The target is a phage protein with this sequence: MITEILKAYDDMAIPAMNVSQLRGETERLSELIGYLIEKAKAYREEKDIKGAEAIEQIVLDDLYFEFESVHGQFEEEFKNWEQKYKRFENVCKYYGVPVPTLKDNNVIQFRKGVK

The starting binder is a nanobody, numbered sequentially along its chain: EVQLVESGGGVVQPGGSLRLSCAASGFTSFNVNLYWYRQAAGIERELIAYITYFGETNYVDSVKGRFTISRDNSENTMYLQMNSLRAEDTGLYYCARGYTNPGEPPTDEADITHWGQGTLVTVSS

Backbone model:
């Protein structure tokens, strides 16, 4: 009983850490993209179109692609974590042990508000 | 410099259909958000539809279910299929391109970097 419950709990540890790291990478990329967008807008306001286009090229050609890659990895690891959580939940139920409920605010998809 | 050219406007009866095209040239990346705006006489132009660089589409309620935005990156062209046209759809239709932070809605007109010249759509009985 206790050994199986502890193993199912421990199996969530690496997925949880990977989700946290990938969320941080997604957020840092979003922050960098936002900073560069503001810089490009400032160049356009000053009529420096070449300066604006140089920055926009980095965002459009490189950073959007990298953001999609990291965000995709985050979503895959989140699915992996959910799978491990379901196993932990099932083991607890099999032995009649109460399962702590994770609050919904611990699960945030980066783009939820863009749709 | 990027140039956007709309086409496909014209005169159509209520209930009819039109397909607008927006051809883009002079750019090096397709990873941009693309937009359709509409301007009726005497009114500020309004965003009616957009398609993000990752393929998500959105429509204002007044055109939802009747209009479909799409893009063909191999032809550098965006389309607006307009069905069940009404008199209130009459106006000048602009395509536009821009970019936003991926975590933000792409609905701010300040995010537009390039505009087309517009194509006129007239729905008359």
């Amino acid at each position: 009983m206790i050994t199986e419950i502890l193993k199912a709990y421990d199996d969530m540890a690496i997925p949880a850490m990977n989700v946290s790291q990938l969320r941080g990478e997604t957020e840092r990329l979003s922050e960098l993209i936002g900073y560069l967008i503001e810089k490009a807008k400032a160049y356009r306001e000053e009529k420096d179109i070449k300066g604006a286009e140089a920055i926009e090229q980095i965002v459009l050609d490189d950073l959007y692609f990298e953001f999609e890659s990291v965000h995709g990895q985050f979503e895959e690891e989140f699915k992996n974590w959910e799978q491990k959580y379901k196993r932990f939940e099932n083991v607890c139920k099999y032995y009649g042990v109460p399962v702590p409920t994770l609050k919904d605010n611990n699960v945030i998809q980066f783009r939820k508000g863009v749709k | 410099e990027v140039q956007l050219v709309e086409s496909g406007g014209g005169v159509v009866q209520p209930g009819g259909s039109l397909r607008l095209s927006c051809a883009a040239s002079g750019f090096t990346s397709f990873n941009v958000n693309l937009y359709w705006y509409r301007q009726a006489a005497g009114i500020e132009r309004e965003l009616i539809a957009y398609i993000t660089y990752f393929g998500e589409t959105n429509y204002v309620d007044s055109v939802k279910g009747r209009f479909t935005i799409s893009r063909d990156n191999s032809e550098n062209t965006m389309y607006l299929q307009m069905n069940s046209l009404r008199a209130e759809d009459t106006g000048l239709y602009y395509c536009a391109r821009g970019y936003t932070n991926p975590g933000e809605p792409p609905t701010d007109e300040a995010d537009i970097t390039h505009w087309g010249q517009g194509t006129l759509v007239t729905v008359s009985s």

Every structure described here, and every gain, loss or lack of change, is computed rather than measured.

The first trial makes T100D+P102N in CDR3 and scores far below the starting design. Binder P102 lies against target I33, Y64 and F67, while T100 makes a backbone hydrogen bond with Y64. The variant cannot be placed reliably on the target. Trading a rigid, nonpolar ring for an amide and adding a neighbouring charge probably suits this hydrophobic patch poorly, though the two effects cannot be separated.

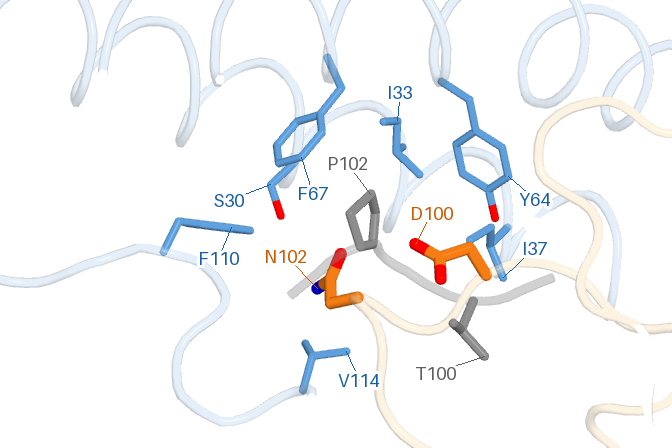
T100D+P102N laid onto the starting pose, with old side chains in gray, new ones in orange and target residues, including I33, Y64 and F67, in blue. These views use one predicted model apiece and draw its polar contacts as dashes; the description keeps to bonds found in a majority of the models.

T100L+G103L+P106G, also in CDR3, is a predicted loss against the start. G103 and P106 only graze target F110 and V114, respectively, so little direct contact is at stake there, yet no dependable binding geometry emerges. Glycine and proline strongly influence backbone conformation, so a changed loop shape is one plausible cause.

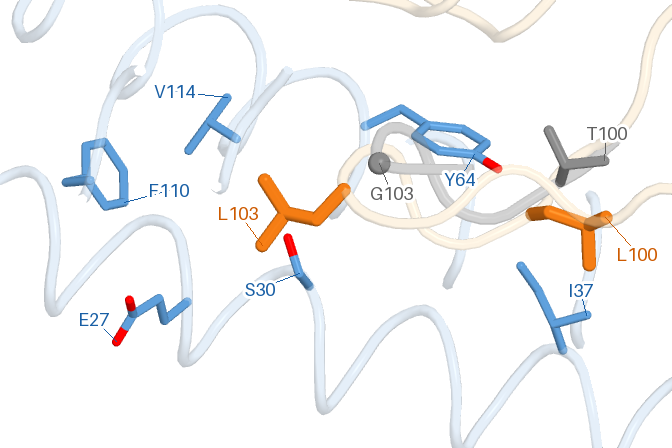
G103L and T100L near target S30, I37, Y64 and F110.

With F54R+N101R, the modelled interface improves. In CDR2, F54 rests against target E68 and R111, whereas R54 forms a salt bridge with E68, a natural partner for arginine. In CDR3, R101 keeps the asparagine's hydrogen bonds to the side chain and backbone of target S30 and also reaches E31 and G34. Together these seem to outweigh the contacts that binder S29, N31 and V32 lose with target L60. This variant becomes the working design.

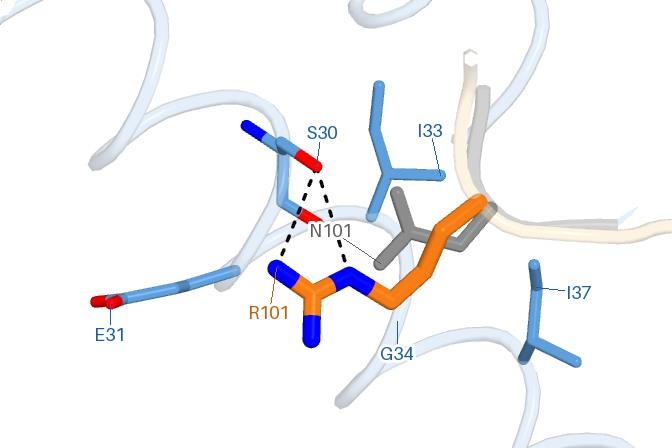
N101R beside target S30, E31 and G34.

N31H+Y99N+D111E is expected to hurt the working design badly. N31, in CDR1, hydrogen bonds to target D61 and touches Y64. In CDR3, Y99 spreads across target I37, E56, L60 and Y64, and D111 pairs with target K41 while lying near the like-charged E38. The variant has no trustworthy pose. I suspect the missing tyrosine ring most, since asparagine cannot cover that surface, but any of the three substitutions could contribute.

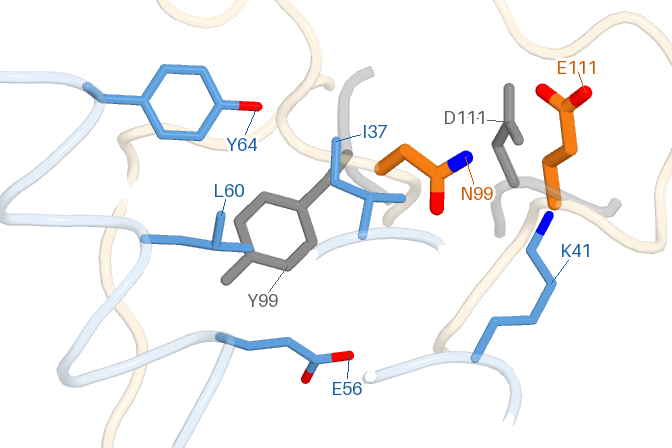
Y99N and D111E laid onto the working design's pose, with target I37, K41, E56, L60 and Y64.

The single substitution T113R, late in CDR3, is predicted to destabilize the complex severely. The threonine sits against target R44, so arginine would bring a long, positive side chain up to another one. Repulsion, crowding or both could explain why the nanobody no longer settles into a clear position.

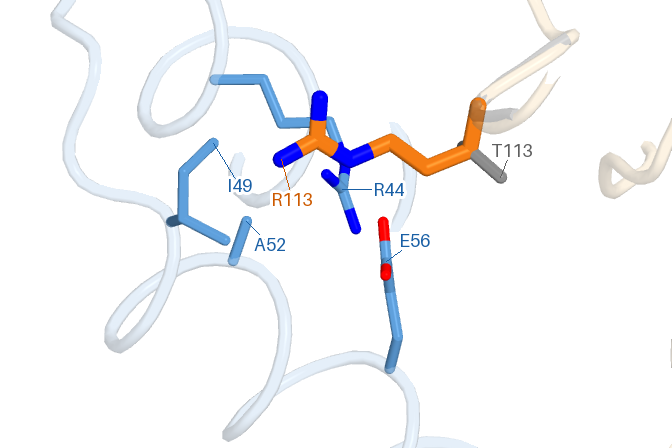
T113R superimposed on the working design's pose, near target R44, I49 and E56.

Y99I+T100I+A110S scores far below the working design. These CDR3 substitutions affect the broad packing of Y99, the backbone hydrogen bond between T100 and target Y64, and a glancing contact between A110 and target K41. The new arrangement is too uncertain to interpret. Isoleucine is hydrophobic but lacks tyrosine's reach and flat face, which may matter, although this trial does not isolate it.

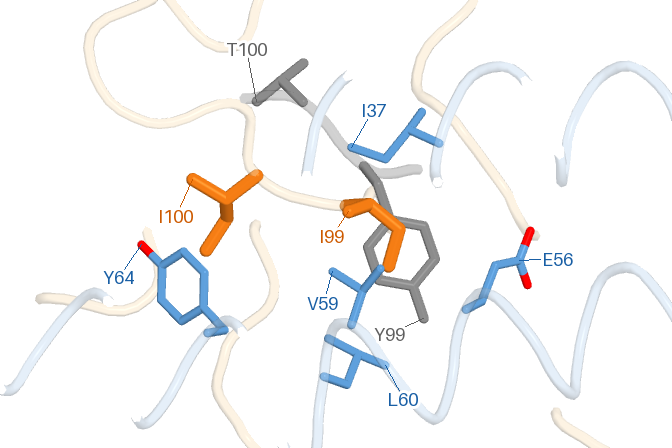
Y99I and T100I with target I37, E56, L60 and Y64.

Under R54I+H114D, the modelled interface deteriorates. I54 still touches target E68 but cannot form the salt bridge, while CDR3 position 114 only brushes target R44 as either histidine or aspartate. CDR1 also adjusts: V32 regains target L60, but S29 loses its hydrogen bond to target D61 and N31 its contact with Y64. The lost charge pair is the simplest explanation, if not necessarily the whole one.

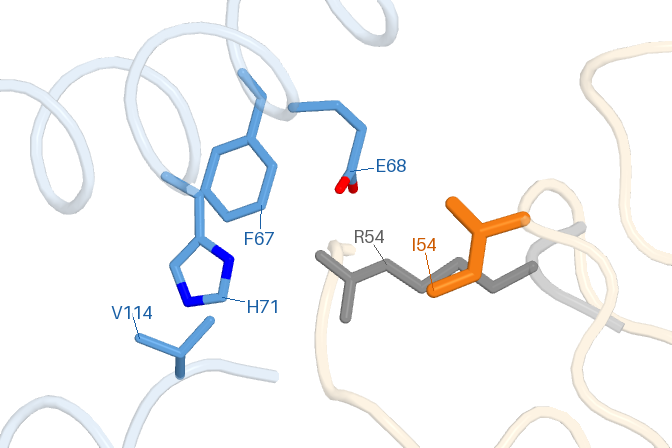
R54I beside target F67, E68 and H71.

Y99H+P102I brings a large predicted loss. Both original residues contact target Y64, and between them they also cover I33, I37, E56, L60 and F67. Histidine is smaller and more polar than tyrosine, and isoleucine gives up proline's backbone constraint. Either might unseat CDR3, but the variant yields no credible pose in which to check.

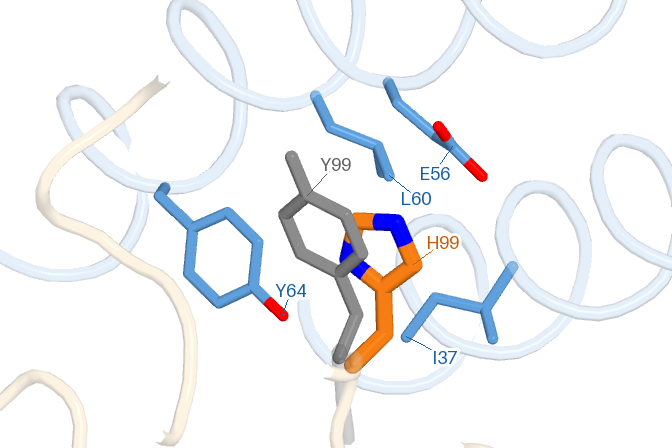
Y99H laid onto the working design's pose, among target I37, E56, L60 and Y64.

N31Y+Y99L+R101F is expected to hurt, and the nanobody shifts on the target. Y31 lies against target Y64 and F65 but gives up the hydrogen bond to D61. L99 keeps target I37, E56 and L60 while losing Y64. F101 touches target S30, G34, F110 and R111, without arginine's hydrogen bonds to S30. Binder F27 and S29 gain packing around target L60, though S29 also loses its bond to D61. The added nonpolar contact apparently does not repay the lost polar interactions.

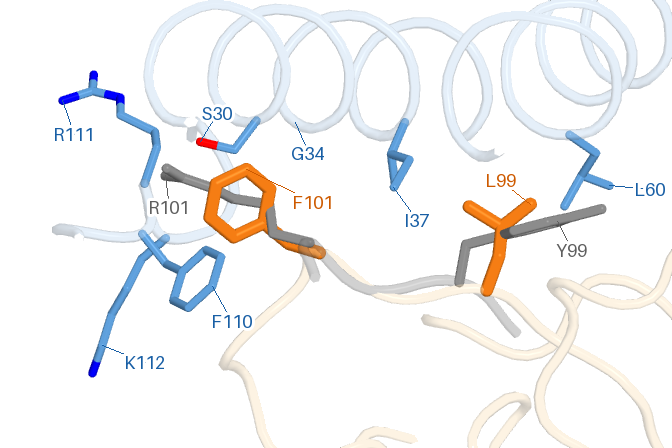
R101F and Y99L with target S30, G34, I37, L60, F110 and R111.

With S29L+R54L, the modelled interface deteriorates sharply. S29 in CDR1 hydrogen bonds to target D61, and R54 pairs with target E68. Leucine can do neither job, and the binder's placement becomes uncertain. The result suggests that these acidic residues prefer polar partners, without showing which substitution costs more.

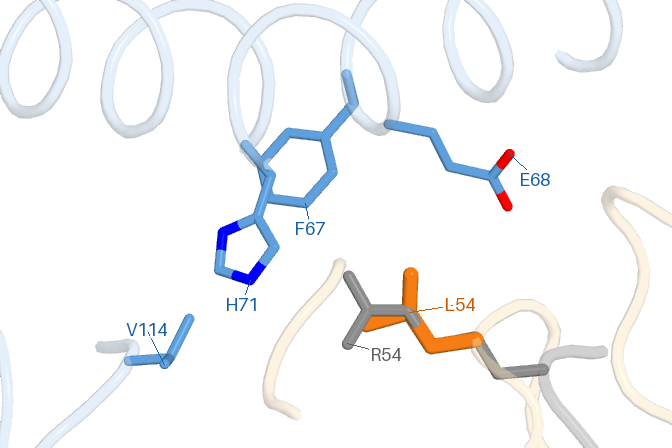
R54L near target F67, E68 and H71.

A110S on its own is a predicted gain. Where alanine scarcely reaches target K41, serine engages it through both side-chain and backbone hydrogen bonds, its small hydroxyl offering the lysine an acceptor. Binder Y99 loses target L60 and now lies against I37, A40, K41 and E56, with a hydrogen bond to E56. A110S joins the working design, and its effect here suggests that the isoleucines were the trouble in Y99I+T100I+A110S.

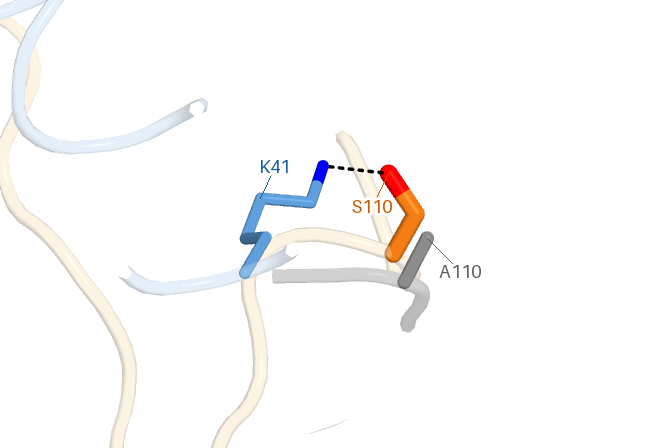
A110S next to target K41.

F27E, in CDR1, scores below the updated working design. Both side chains touch target Q57, so the local contact does not explain the result. The differences appear in CDR3: Y99 returns to target L60 and loses A40, K41 and its hydrogen bond to E56, while R101 recovers hydrogen bonds to target S30 that the working design no longer has. The cost may therefore be indirect.

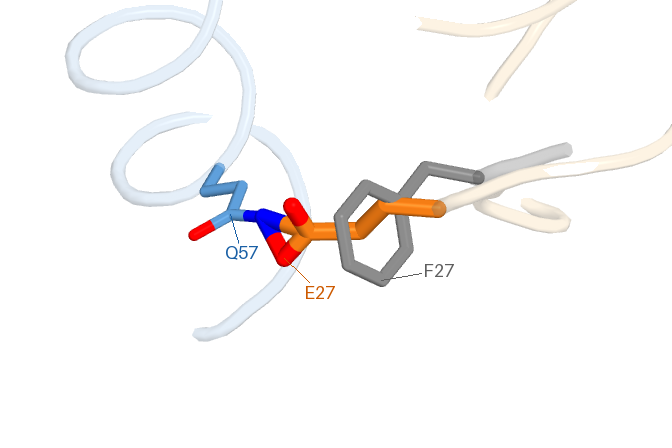
F27E beside target Q57.

R101G is predicted to destabilize the complex greatly. In the current working design, R101 runs along target I37 and forms a salt bridge with E38, despite the nearby positive charge of K41. Glycine removes the whole side chain and frees the backbone next to binder P102. Either effect could account for the lack of a well-defined pose.

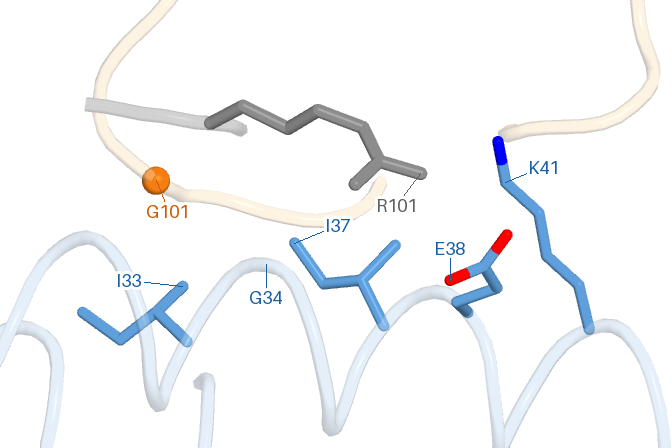
R101G with target I37, E38 and K41.

For F27T+Y99M+R101Y, the predicted loss is large. The substitutions replace the ring that touches target Q57, the tyrosine that hydrogen bonds to target E56 and the arginine that pairs with target E38. No new contacts can be assigned reliably. Methionine has no hydroxyl and tyrosine no positive charge, so both CDR3 positions probably lose useful chemistry.

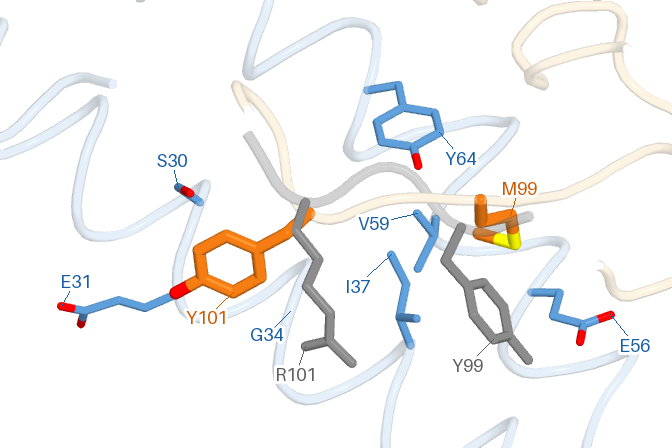
Y99M and R101Y among target S30, G34, I37, E56 and Y64.

P102Q alone scores far below the working design. Glutamine keeps contact with target F67 but loses I33 and Y64, and binder S29 loses its hydrogen bond to target D61. This is direct evidence for the importance of the proline, whose compact ring presumably both fits the hydrophobic patch and holds the loop in shape.

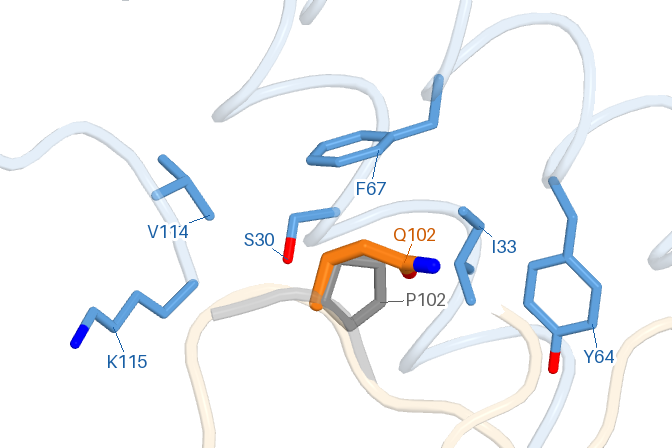
P102Q near target I33, Y64 and F67.

F27L+T113I leaves the prediction essentially unchanged and is not carried forward. L27 has no persistent contact in place of phenylalanine's with target Q57, I113 rests on target R44 as threonine does, and binder Y99 regains target L60. Unless opposing effects cancel, both positions tolerate an aliphatic residue, which points to charge or length as the problem with T113R.

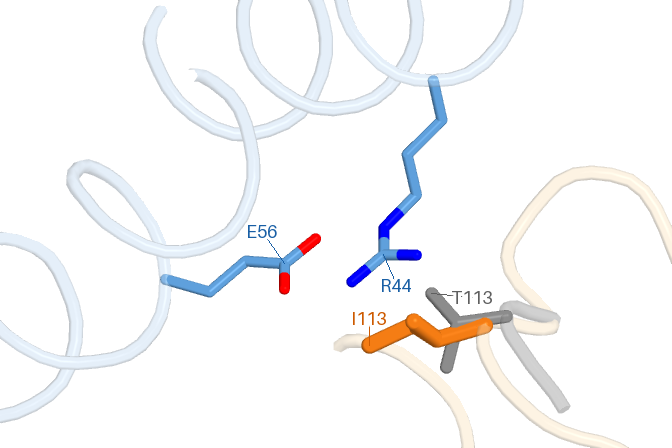
T113I with target R44 and E56.

F27M+F30I+Y53W is predicted to stabilize the complex and becomes the working design. In CDR2, Y53 touches and hydrogen bonds to target E68. Tryptophan gives up that bond but extends across target Y64, F67 and E68. In CDR1, neither M27 nor I30 keeps a lasting contact, whereas F27 touches target Q57 and F30 meets target E56 and makes a backbone hydrogen bond with D61. Binder N31, meanwhile, regains its hydrogen bond to D61. The larger aromatic surface is an attractive explanation, but the CDR1 changes may share the credit.

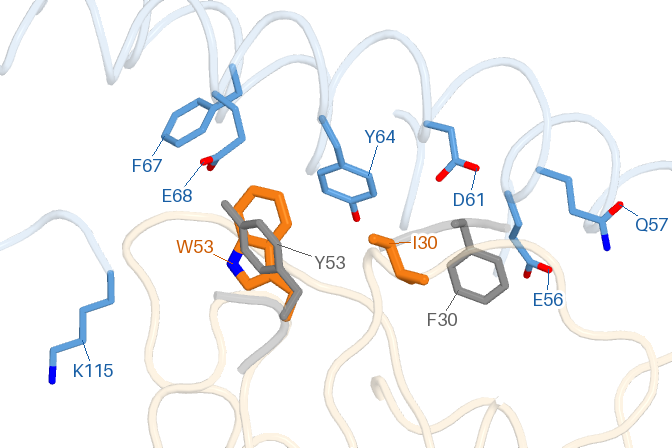
Y53W and F30I with target E56, D61, Y64, F67 and E68.

This variant, F27M+F30I+Y53W+F54R+N101R+A110S relative to the start, is the best of the series. It scores far above the starting design, although confidence in its modelled interface is only moderate.

Its sequence is: EVQLVESGGGVVQPGGSLRLSCAASGMTSINVNLYWYRQAAGIERELIAYITWRGETNYVDSVKGRFTISRDNSENTMYLQMNSLRAEDTGLYYCARGYTRPGEPPTDESDITHWGQGTLVTVSS

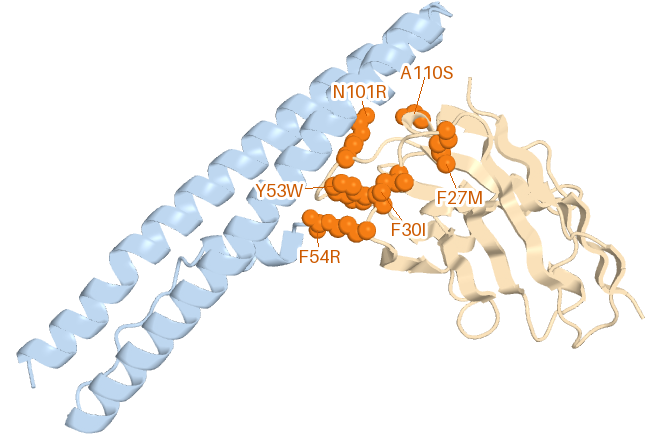
The whole final complex, with the target in pale blue, the binder in pale orange and side chains that differ from the start as orange spheres.

Against this target, the predictions favor a binder that covers the hydrophobic surface with rings and gives the surrounding charges suitable partners. CDR3 carries much of the interface. Position 102 wants proline against target I33, Y64 and F67, with T100 nearby making a backbone hydrogen bond to Y64. Position 99 does best as tyrosine, which lies on target I37 and hydrogen bonds to E56. Every variant that replaces it scores lower, though always with other substitutions present. Tryptophan at binder position 53 adds cover over target Y64 and F67, with a benefit seen only in combination.

Around that core, the favored side chains are polar: arginines at binder positions 54 and 101 for target E68 and E38, S110 and D111 for target K41, and the small hydrogen-bonding S29 and N31 for target D61. Binder positions 27, 30 and 113 appear more forgiving, at least toward the nonpolar residues tried there.

The predictions argue against a polar residue at binder position 102, glycine at 101, glutamate at 27 and arginine at 113, beside target R44. With less certainty, because the evidence comes from combined substitutions, they also disfavor altering the CDR3 residues G103 and P106, or putting aliphatic side chains in place of the polar partners of target D61 and E68.